# Side-chain changes at an antibody interface with a schistosome dynein light chain

Target, a dynein light chain from Schistosomatidae: MANGMAIDKSRAVIDKSDMLPEMEDDAVYVAANAMEKHNIDMHIASYIKHEFDRKYKPTWNCIVGKNFGSFIHHDRGGFVSFRLNGLNVLLFKLG

Starting binder, an antibody Fv: VH: QVQLVQSGGEVKKPGASVKVSCKASGYTFTGYLMSWVRQAPGQGLEWMGWIIRYSGKTNYEQKFQGRVTMTTDTSTGTAYMELRSLTSDDTAVYYCARRRYSDTSSSGFKIKEVWGQGTTVTVSS VL: DIQLTQSPDSLAVSLGERATINCKSSQSLLDSVSGLNYLAWYQQKPGQPPKLLIYWASNRASGVPDRFSGSGSGTDFTLTISSLQAEDVAVYYCQQRFSYTYTFGGGTKVDIK

Modelled complex:
């Protein structure tokens, strides 16, 4: 159980989202947990993707990095892009 | 052991305002979305709105828009709900509530929900 | 806004017997992306805050006894108490979280016959 000292969860910035509020809130929570446990971007992305596959209907995709461009298709209601702890997180569902 | 502790009950006159606080105690909260719900005596539950802690984004039930303001103080972990222009119809118990998402245990995903103890607001002349 | 209609308004059930509560939504609560129905059931005893029993229509919240089960999809949902216990005397509410404005049903009072 983390005491919250490593990640300031109050500083998440949603850049774009079509998720329901409860799912969007969960995305930020899962990302914060991933960043507390992992320091390699790919491991952070893997954690987030697998948690969403476990909690919701698969299949989810996640990209994590400091600086990247993206142009993707996604299922309606299955998209969020946000910044947390100096990283950009792109989480989306397609298929 | 996360608990939501609300401010004490209040008696108000019509036309006044009330500001109810809701503070997380114990360990770090996991959910960011907090709902406010009220219940008039002998009546059902009425959702008032929610606030998202990390952005301050709010969404209010239509009947309260213009009269309610929900805020958070991130330095203290306290959420507030202010209801203005009170009438006797606002006499109720006011609750704050937040979902706690369980971890990734092998027993599967579970949700818990934490509710404050309630704050009784009585509006009388 | 999404309206939820509960039935019946009250019911009395003998100990050990089955209690059934219905909730009908004015709109579908099934989210195609998640595959989930955003419908919850709450129990409230006098003088206490509500307690979450069921989320996503059929998932029991942590610590909720097996005698509580939820079913249904889309617009029609049911809470079942398979063998009513004395401590189950309460008012039960459905809630939707499909839209940005959450709403509750009007409640169903369950008593021992």
């Amino acid at each position: 159980m983390a005491n919250g000292m490593a990640i300031d969860k109050s500083r998440a910035v949603i850049d774009k989202s079509d998720m329901l509020p409860e799912m969007e809130d969960d995305a930020v929570y899962v990302a914060a947990n991933a960043m507390e446990k992992h320091n390699i971007d790919m491991h952070i992305a893997s954690y987030i993707k697998h948690e969403f596959d476990r909690k919701y209907k698969p299949t989810w995709n996640c990209i994590v990095g400091k600086n990247f461009g993206s142009f993707i298709h996604h299922d309606r209601g299955g998209f969020v892009s946000f910044r947390l702890n100096g990283l950009n997180v792109l989480l989306f569902k397609l298929g | 052991q996360v608990q939501l502790v609300q401010s004490g009950g209040e008696v108000k006159k019509p036309g006044a305002s009330v500001k109810v606080s809701c503070k997380a105690s114990g360990y770090t909260f996991t959910g960011y979305l907090m709902s406010w719900v009220r219940q008039a005596p002998g009546q059902g539950l009425e959702w008032m709105g929610w606030i998202i802690r990390y952005s301050g984004k709010t969404n209010y039930e239509q009947k309260f828009q213009g009269r309610v303001t929900m805020t958070t103080d991130t330095s203290t972990g306290t959420a507030y709900m202010e209801l203005r222009s009170l009438t006797s119809d606002d006499t109720a118990v006011y609750y704050c509530a937040r979902r706690r998402y369980s971890d990734t245990s092998s027993s599967g995903f579970k949700i818990k929900e934490v509710w404050g103890q309630g704050t009784t607001v009585t509006v009388s002349s | 806004d999404i309206q939820l209609t509960q039935s019946p308004d009250s019911l009395a059930v003998s100990l050990g017997e089955r209690a059934t509560i219905n909730c009908k939504s004015s709109q579908s609560l099934l989210d195609s992306v998640s595959g989930l129905n955003y419908l919850a059931w709450y129990q409230q005893k006098p003088g206490q805050p509500p307690k979450l029993l069921i989320y996503w229509a059929s998932n029991r919240a942590s610590g909720v006894p097996d005698r509580f089960s939820g079913s249904g999809s889309g617009t029609d949902f049911t809470l079942t108490i398979s063998s009513l216990q004395a401590e189950d005397v309460a008012v039960y509410y459905c809630q939707q979280r499909f839209s940005y404005t959450y709403t509750f049903g009007g409640g169903t009072k369950v008593d021992i016959k």

Residues are numbered sequentially along each chain, and "heavy-chain" and "light-chain" always refer to the antibody. All structures and effects on binding are computed, not measured, and reflect how a structure prediction model judges the interface.

The site centres on an acidic target helix carrying P21, E22, E24, D25, D26, V28 and Y29. The heavy-chain loops of the starting design cover this helix and reach target A12 and I14. Light-chain CDR-L1 lies against a neighbouring surface formed by target L20, Y56, W60, G77 and G78. Each mutant is compared with the parent sequence, meaning the best design up to that point.

## CDR-L1 and the loops over the acidic helix

The outcome of light-chain V33D and R97N is a large predicted loss of binding. In the parent sequence, light-chain V33 in CDR-L1 rests against target W60, G77 and G78, while light-chain R97 in CDR-L3 only grazes target L20 and E22. The mutant cannot be placed reliably on the target, so its contacts are unknown. Burying a carboxylate beside tryptophan is a plausible cost, although the edits cannot be separated. Neither is kept.

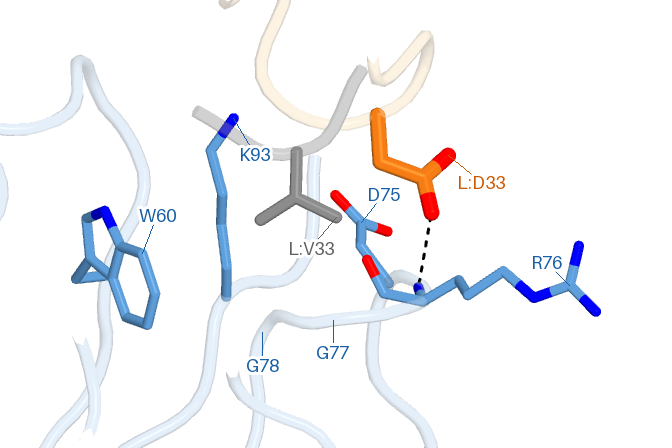
Light-chain V33D near target W60, G77, G78 and K93, with the old side chain gray, the new one orange and target residues blue. Each close-up shows one of several predicted models, with close polar atoms joined by dashes; the discussion ignores those that don't recur across predictions.

For the mutant combining heavy-chain Y32H, I52S and G56L with light-chain S99G, predicted affinity increases greatly. The pose shifts, and heavy-chain residue 32 in CDR-H1 leaves target K9, D25 and V28 to hydrogen-bond with target D26 and lie against Y29. In CDR-H2, heavy-chain S52 hydrogen-bonds to target D25, whereas isoleucine only brushed target E24, and heavy-chain L56 reaches target R11 from a previously unengaged position. Light-chain G99 in CDR-L3 gains a marginal contact with target P21.

Elsewhere, heavy-chain L33 meets target D25 and heavy-chain K57 forms a salt bridge with target E24. Heavy-chain Y54 trades its packing against target A12 and I14, and its bond to E24, for a backbone hydrogen bond with A12. Smaller polar side chains probably suit the helix's carboxylates, but no single edit can take the credit. All four are carried forward.

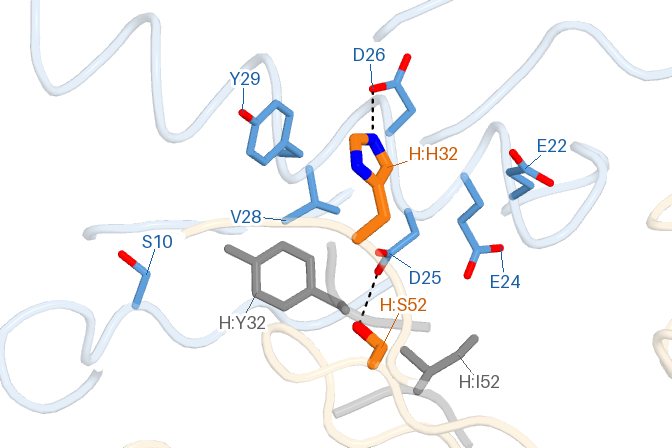
Heavy-chain Y32H and I52S beside target E24, D25, D26 and Y29.

With heavy-chain G108I and light-chain V33G, the modelled association seems to deteriorate. The heavy-chain edit, in CDR-H3, loses a faint contact with target R54. Light-chain G33 keeps the backbone hydrogen bond to target K93 and adds one to R76, but gives up valine's packing around target W60. Light-chain S34 also leaves target Y56. The new bond apparently does not repay the lost nonpolar contact, and the parent sequence stands.

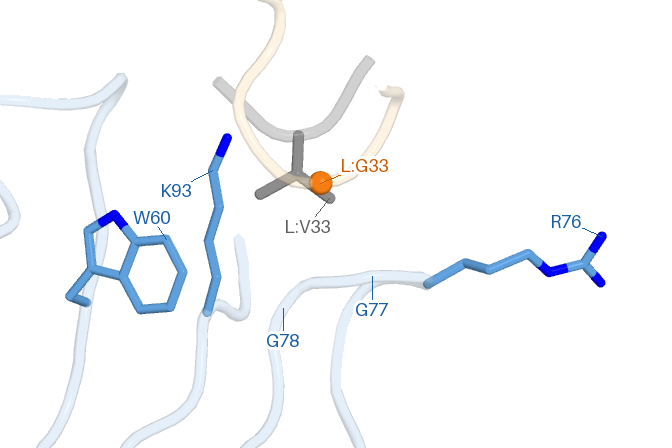
Light-chain V33G beside target W60, R76, G77, G78 and K93.

The outcome of heavy-chain F109W and light-chain S34G is a computed loss of binding. In CDR-H3, phenylalanine lies against target R54 and K55, whereas tryptophan contacts target D26, V30 and K55. Heavy-chain H32 loses its hydrogen bond to target D26, perhaps because the larger ring intrudes. In CDR-L1, glycine exchanges serine's contact with target Y56 for a backbone bond to target K57, and light-chain W56 moves from target Y56 to K55. Both edits are dropped.

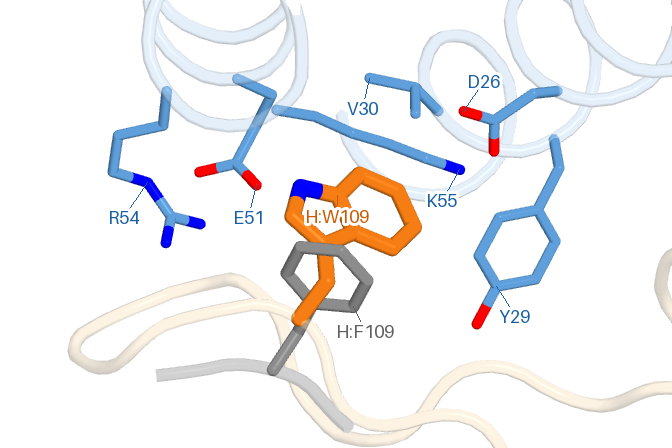
Heavy-chain F109W among target D26, V30, R54 and K55.

## CDR-H2 and the target's N-terminal segment

The predicted affinity of the heavy-chain T28N and R53N mutant is maintained. The first edit removes a glancing CDR-H1 contact with target N3, and the second removes a CDR-H2 salt bridge to target D8. That ion pair may contribute little, as is common where water competes for the charges. The parent sequence is unchanged.

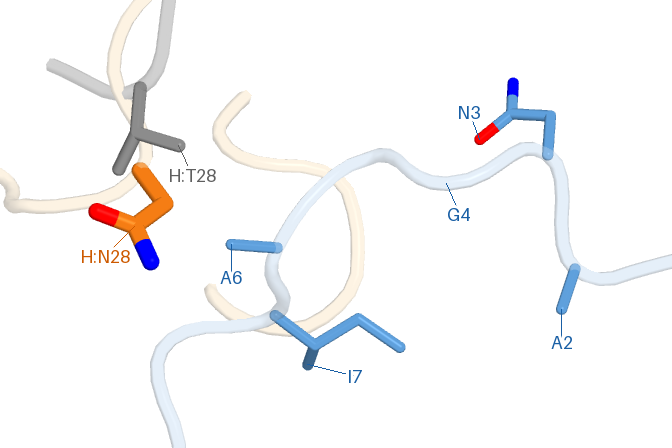
Heavy-chain T28N near target A2, N3, G4, A6 and I7.

With heavy-chain S55L and R98P, association is predicted to weaken. In CDR-H2, serine skims target R11, A12 and I14, while leucine settles against target I14 and E24. Heavy-chain residue 98 has no stable target contact in either form, so the contacts do not readily explain the loss. Proline may distort the base of CDR-H3, or leucine may sit poorly beside a carboxylate. The edits are discarded.

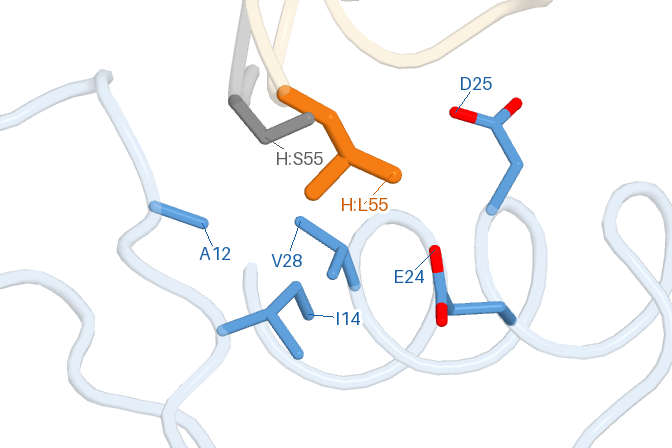
Heavy-chain S55L beside target A12, I14 and E24.

The outcome of heavy-chain G26S and S55T is a predicted gain in binding. Heavy-chain residue 26, in CDR-H1, makes no lasting target contact before or after. Heavy-chain T55 turns serine's loose approach into packing against target A12 and I14. Threonine keeps the hydroxyl and adds a methyl group, which plausibly fits this small nonpolar patch, although an indirect effect of G26S remains possible. Both edits enter the parent sequence.

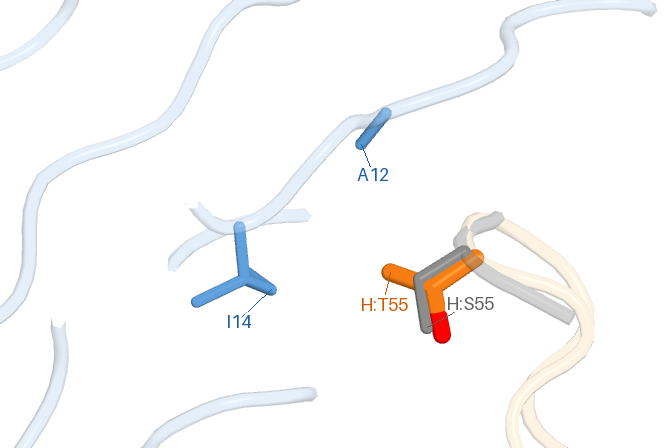
Heavy-chain S55T beside target A12 and I14.

The heavy-chain T55P and K57R mutant's computed affinity decreases sharply. Proline retains contact with target I14 but loses A12, while arginine preserves lysine's salt bridge to target E24. The pose shifts, taking heavy-chain H32 away from target D26 and Y29 and toward K9 and V28. Proline's restricted backbone may reshape CDR-H2 and so disturb the neighbouring loop. Neither edit is retained.

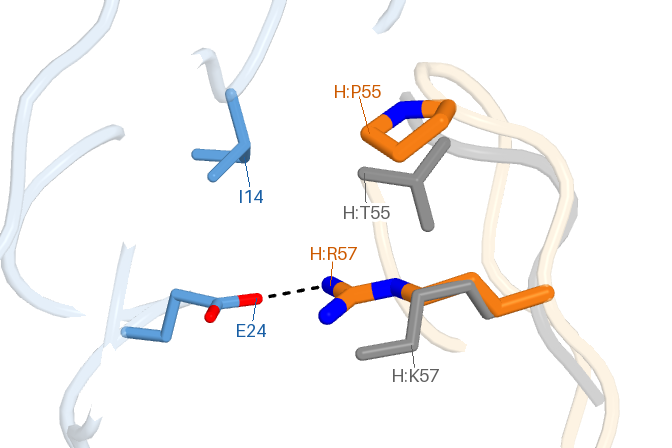
Heavy-chain T55P and K57R near target I14 and E24, with the old binder laid onto the new pose.

## The surface around target L20 and E22

With light-chain D31Y and L36N, both in CDR-L1, the modelled association seems to improve. Aspartate contacts only target L20, whereas tyrosine spans target L20, M23 and G77 and hydrogen-bonds to the backbone of L20 and G77. Asparagine gives up leucine's contact with target Y56, and elsewhere heavy-chain Y54 gains contact with target D25. The tyrosine is the likelier contributor, since its ring can cover nonpolar side chains while its hydroxyl serves backbone groups. Both edits are carried forward.

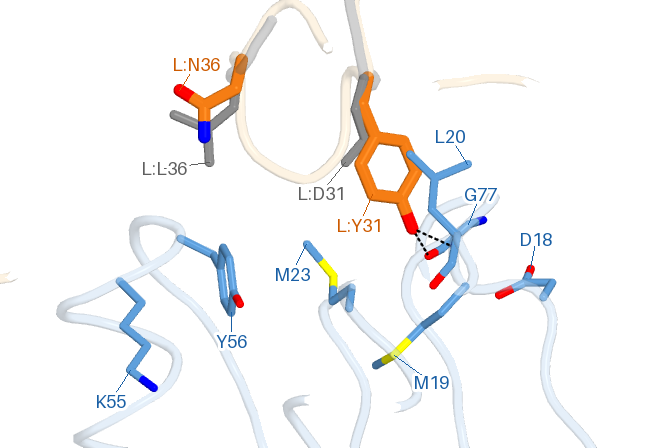
Light-chain D31Y and L36N with target L20, M23, Y56 and G77.

The outcome of heavy-chain Y27F and light-chain R97Y is an expected loss of binding. The heavy-chain edit, in CDR-H1, removes only a faint contact with target N3. Light-chain R97 forms a salt bridge with target E22 in the current parent sequence, and tyrosine merely rests against that glutamate. The missing charge pair is the more probable cause, and the parent sequence stands.

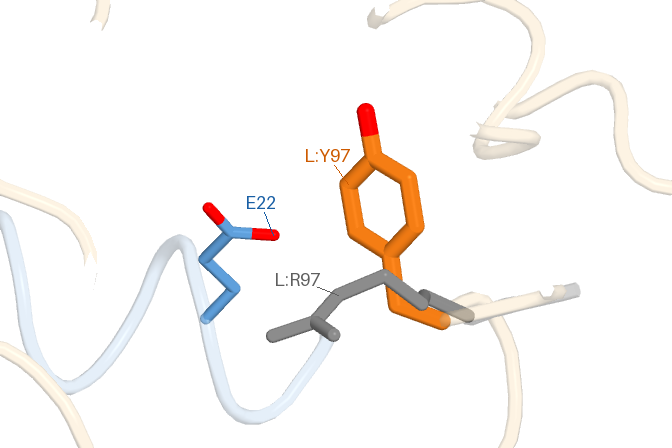
Light-chain R97Y beside target E22.

For the mutant carrying heavy-chain L33I and light-chain S32R, predicted affinity decreases. In CDR-H1, isoleucine keeps leucine's packing against target P21 and D25 and its backbone hydrogen bond to D25. In CDR-L1, serine grazes target R76 and arginine finds no stable partner. These contacts leave the loss largely unexplained, though repulsion between arginines or strain from isoleucine's branching could contribute. The edits are dropped.

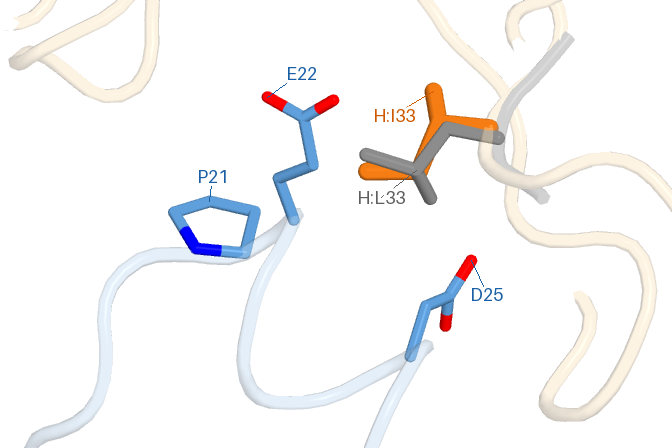
Heavy-chain L33I beside target P21, E22 and D25.

With light-chain Y31D and R97S, the computed association seems to deteriorate. Restoring aspartate leaves only the contact with target L20, removing tyrosine's hydrogen bonds and its packing against target M23 and G77. Serine scarcely reaches target E22, so arginine's salt bridge is lost too. This agrees with the earlier mutants at both positions without showing which matters more. Neither edit is kept.

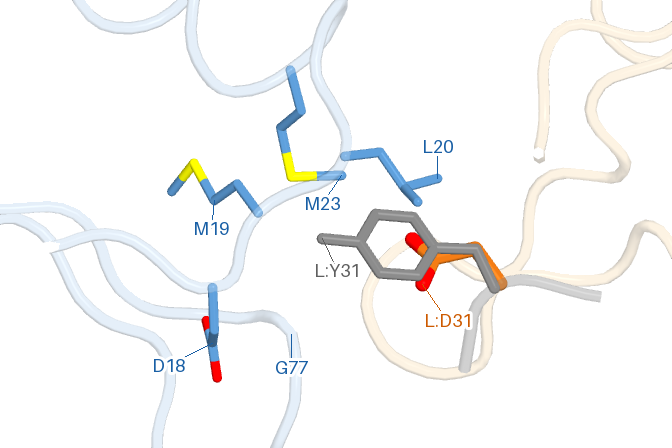
Light-chain Y31D near target L20, M23 and G77.

The outcome of light-chain V33T and Y38R, both in CDR-L1, is no real change in predicted binding. Threonine, close to valine in shape, stays against target M23, W60 and G77, loses G78, and adds hydrogen bonds to the backbone of target R76 and G77. Arginine exchanges tyrosine's contact with target L20 for a salt bridge to target E22. The new polar bonds may roughly balance the lost packing. The parent sequence is retained.

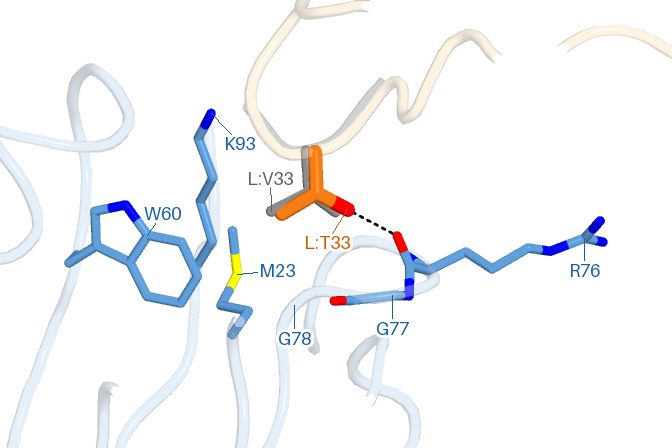
Light-chain V33T among target M23, W60, R76, G77 and G78.

## CDR-H1 and CDR-H2 along the helix

The heavy-chain F29I and K57F mutant's modelled affinity decreases. In CDR-H1, isoleucine reaches target Y29 from a position that had no stable contact. In CDR-H2, phenylalanine removes lysine's salt bridge to target E24 and makes no replacement contact. The lost charge pair probably outweighs the added packing, and the edits are discarded.

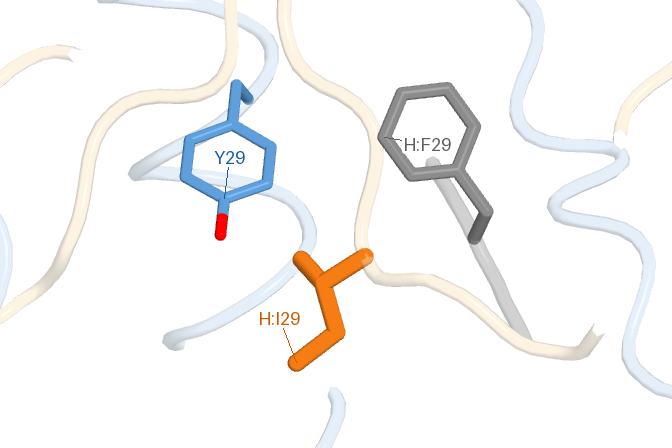
Heavy-chain F29I near target Y29, with the old binder laid onto the new pose.

With heavy-chain H32Y and S52L, association is predicted to weaken. Tyrosine abandons histidine's contacts with target D26 and Y29, instead hydrogen-bonding to target E22 and lying against E22 and D25. Leucine replaces serine's hydrogen bond to target D25 with packing against P21 and D25. Heavy-chain L33 and Y54 lose their packing against target D25, although heavy-chain R53 and Y101 gain hydrogen bonds to the target. As in the starting design, bulky residues at the edited positions appear less suited to the helix. Neither edit is kept.

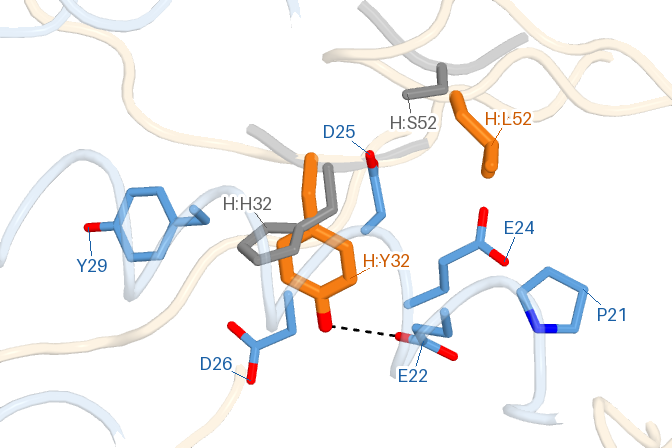
Heavy-chain H32Y and S52L beside target P21, E22, D25, D26 and Y29.

## The interface as a whole

The best design carries heavy-chain G26S, Y32H, I52S, S55T and G56L with light-chain D31Y, L36N and S99G. It is predicted to bind far better than the starting design, and its interface is modelled with confidence.

Final design: VH: QVQLVQSGGEVKKPGASVKVSCKASSYTFTGHLMSWVRQAPGQGLEWMGWISRYTLKTNYEQKFQGRVTMTTDTSTGTAYMELRSLTSDDTAVYYCARRRYSDTSSSGFKIKEVWGQGTTVTVSS VL: DIQLTQSPDSLAVSLGERATINCKSSQSLLYSVSGNNYLAWYQQKPGQPPKLLIYWASNRASGVPDRFSGSGSGTDFTLTISSLQAEDVAVYYCQQRFGYTYTFGGGTKVDIK

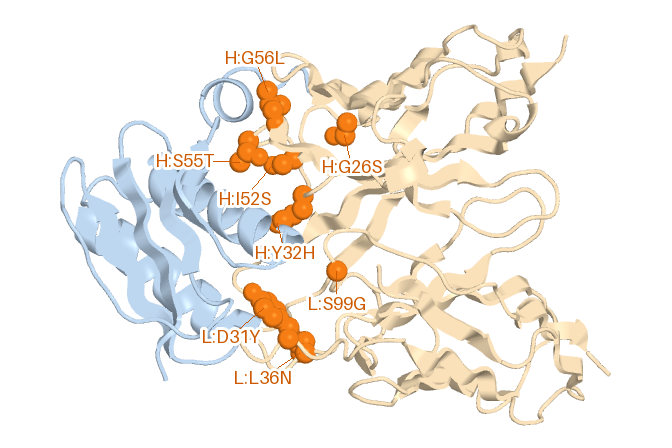
The final complex, with the target pale blue, the binder pale orange and side chains that differ from the start shown as orange spheres.

Because every mutant combines edits, preferences at single positions are inferences. Along the acidic helix, the predictions favor compact hydrogen-bonding side chains, with heavy-chain H32 facing target D26 and heavy-chain S52 facing target D25. They also favor positive charges opposite the glutamates: heavy-chain K57 for target E24, and light-chain R97, alongside heavy-chain R99, for target E22.

On the flanking surfaces, the predictions favor closely fitted packing. This comes from a small branched heavy-chain T55 against target A12 and I14, an aromatic light-chain Y31 across target L20, M23 and G77, and valine or similarly shaped threonine at light-chain position 33 against target W60. The contacts of heavy-chain R53 with target D8 and of light-chain L36 with target Y56 appear dispensable.

The predictions argue against aspartate or glycine at light-chain position 33, bulky residues together at heavy-chain positions 32 and 52, proline at heavy-chain position 55 or 98, and removing the positive partners of target E22 and E24.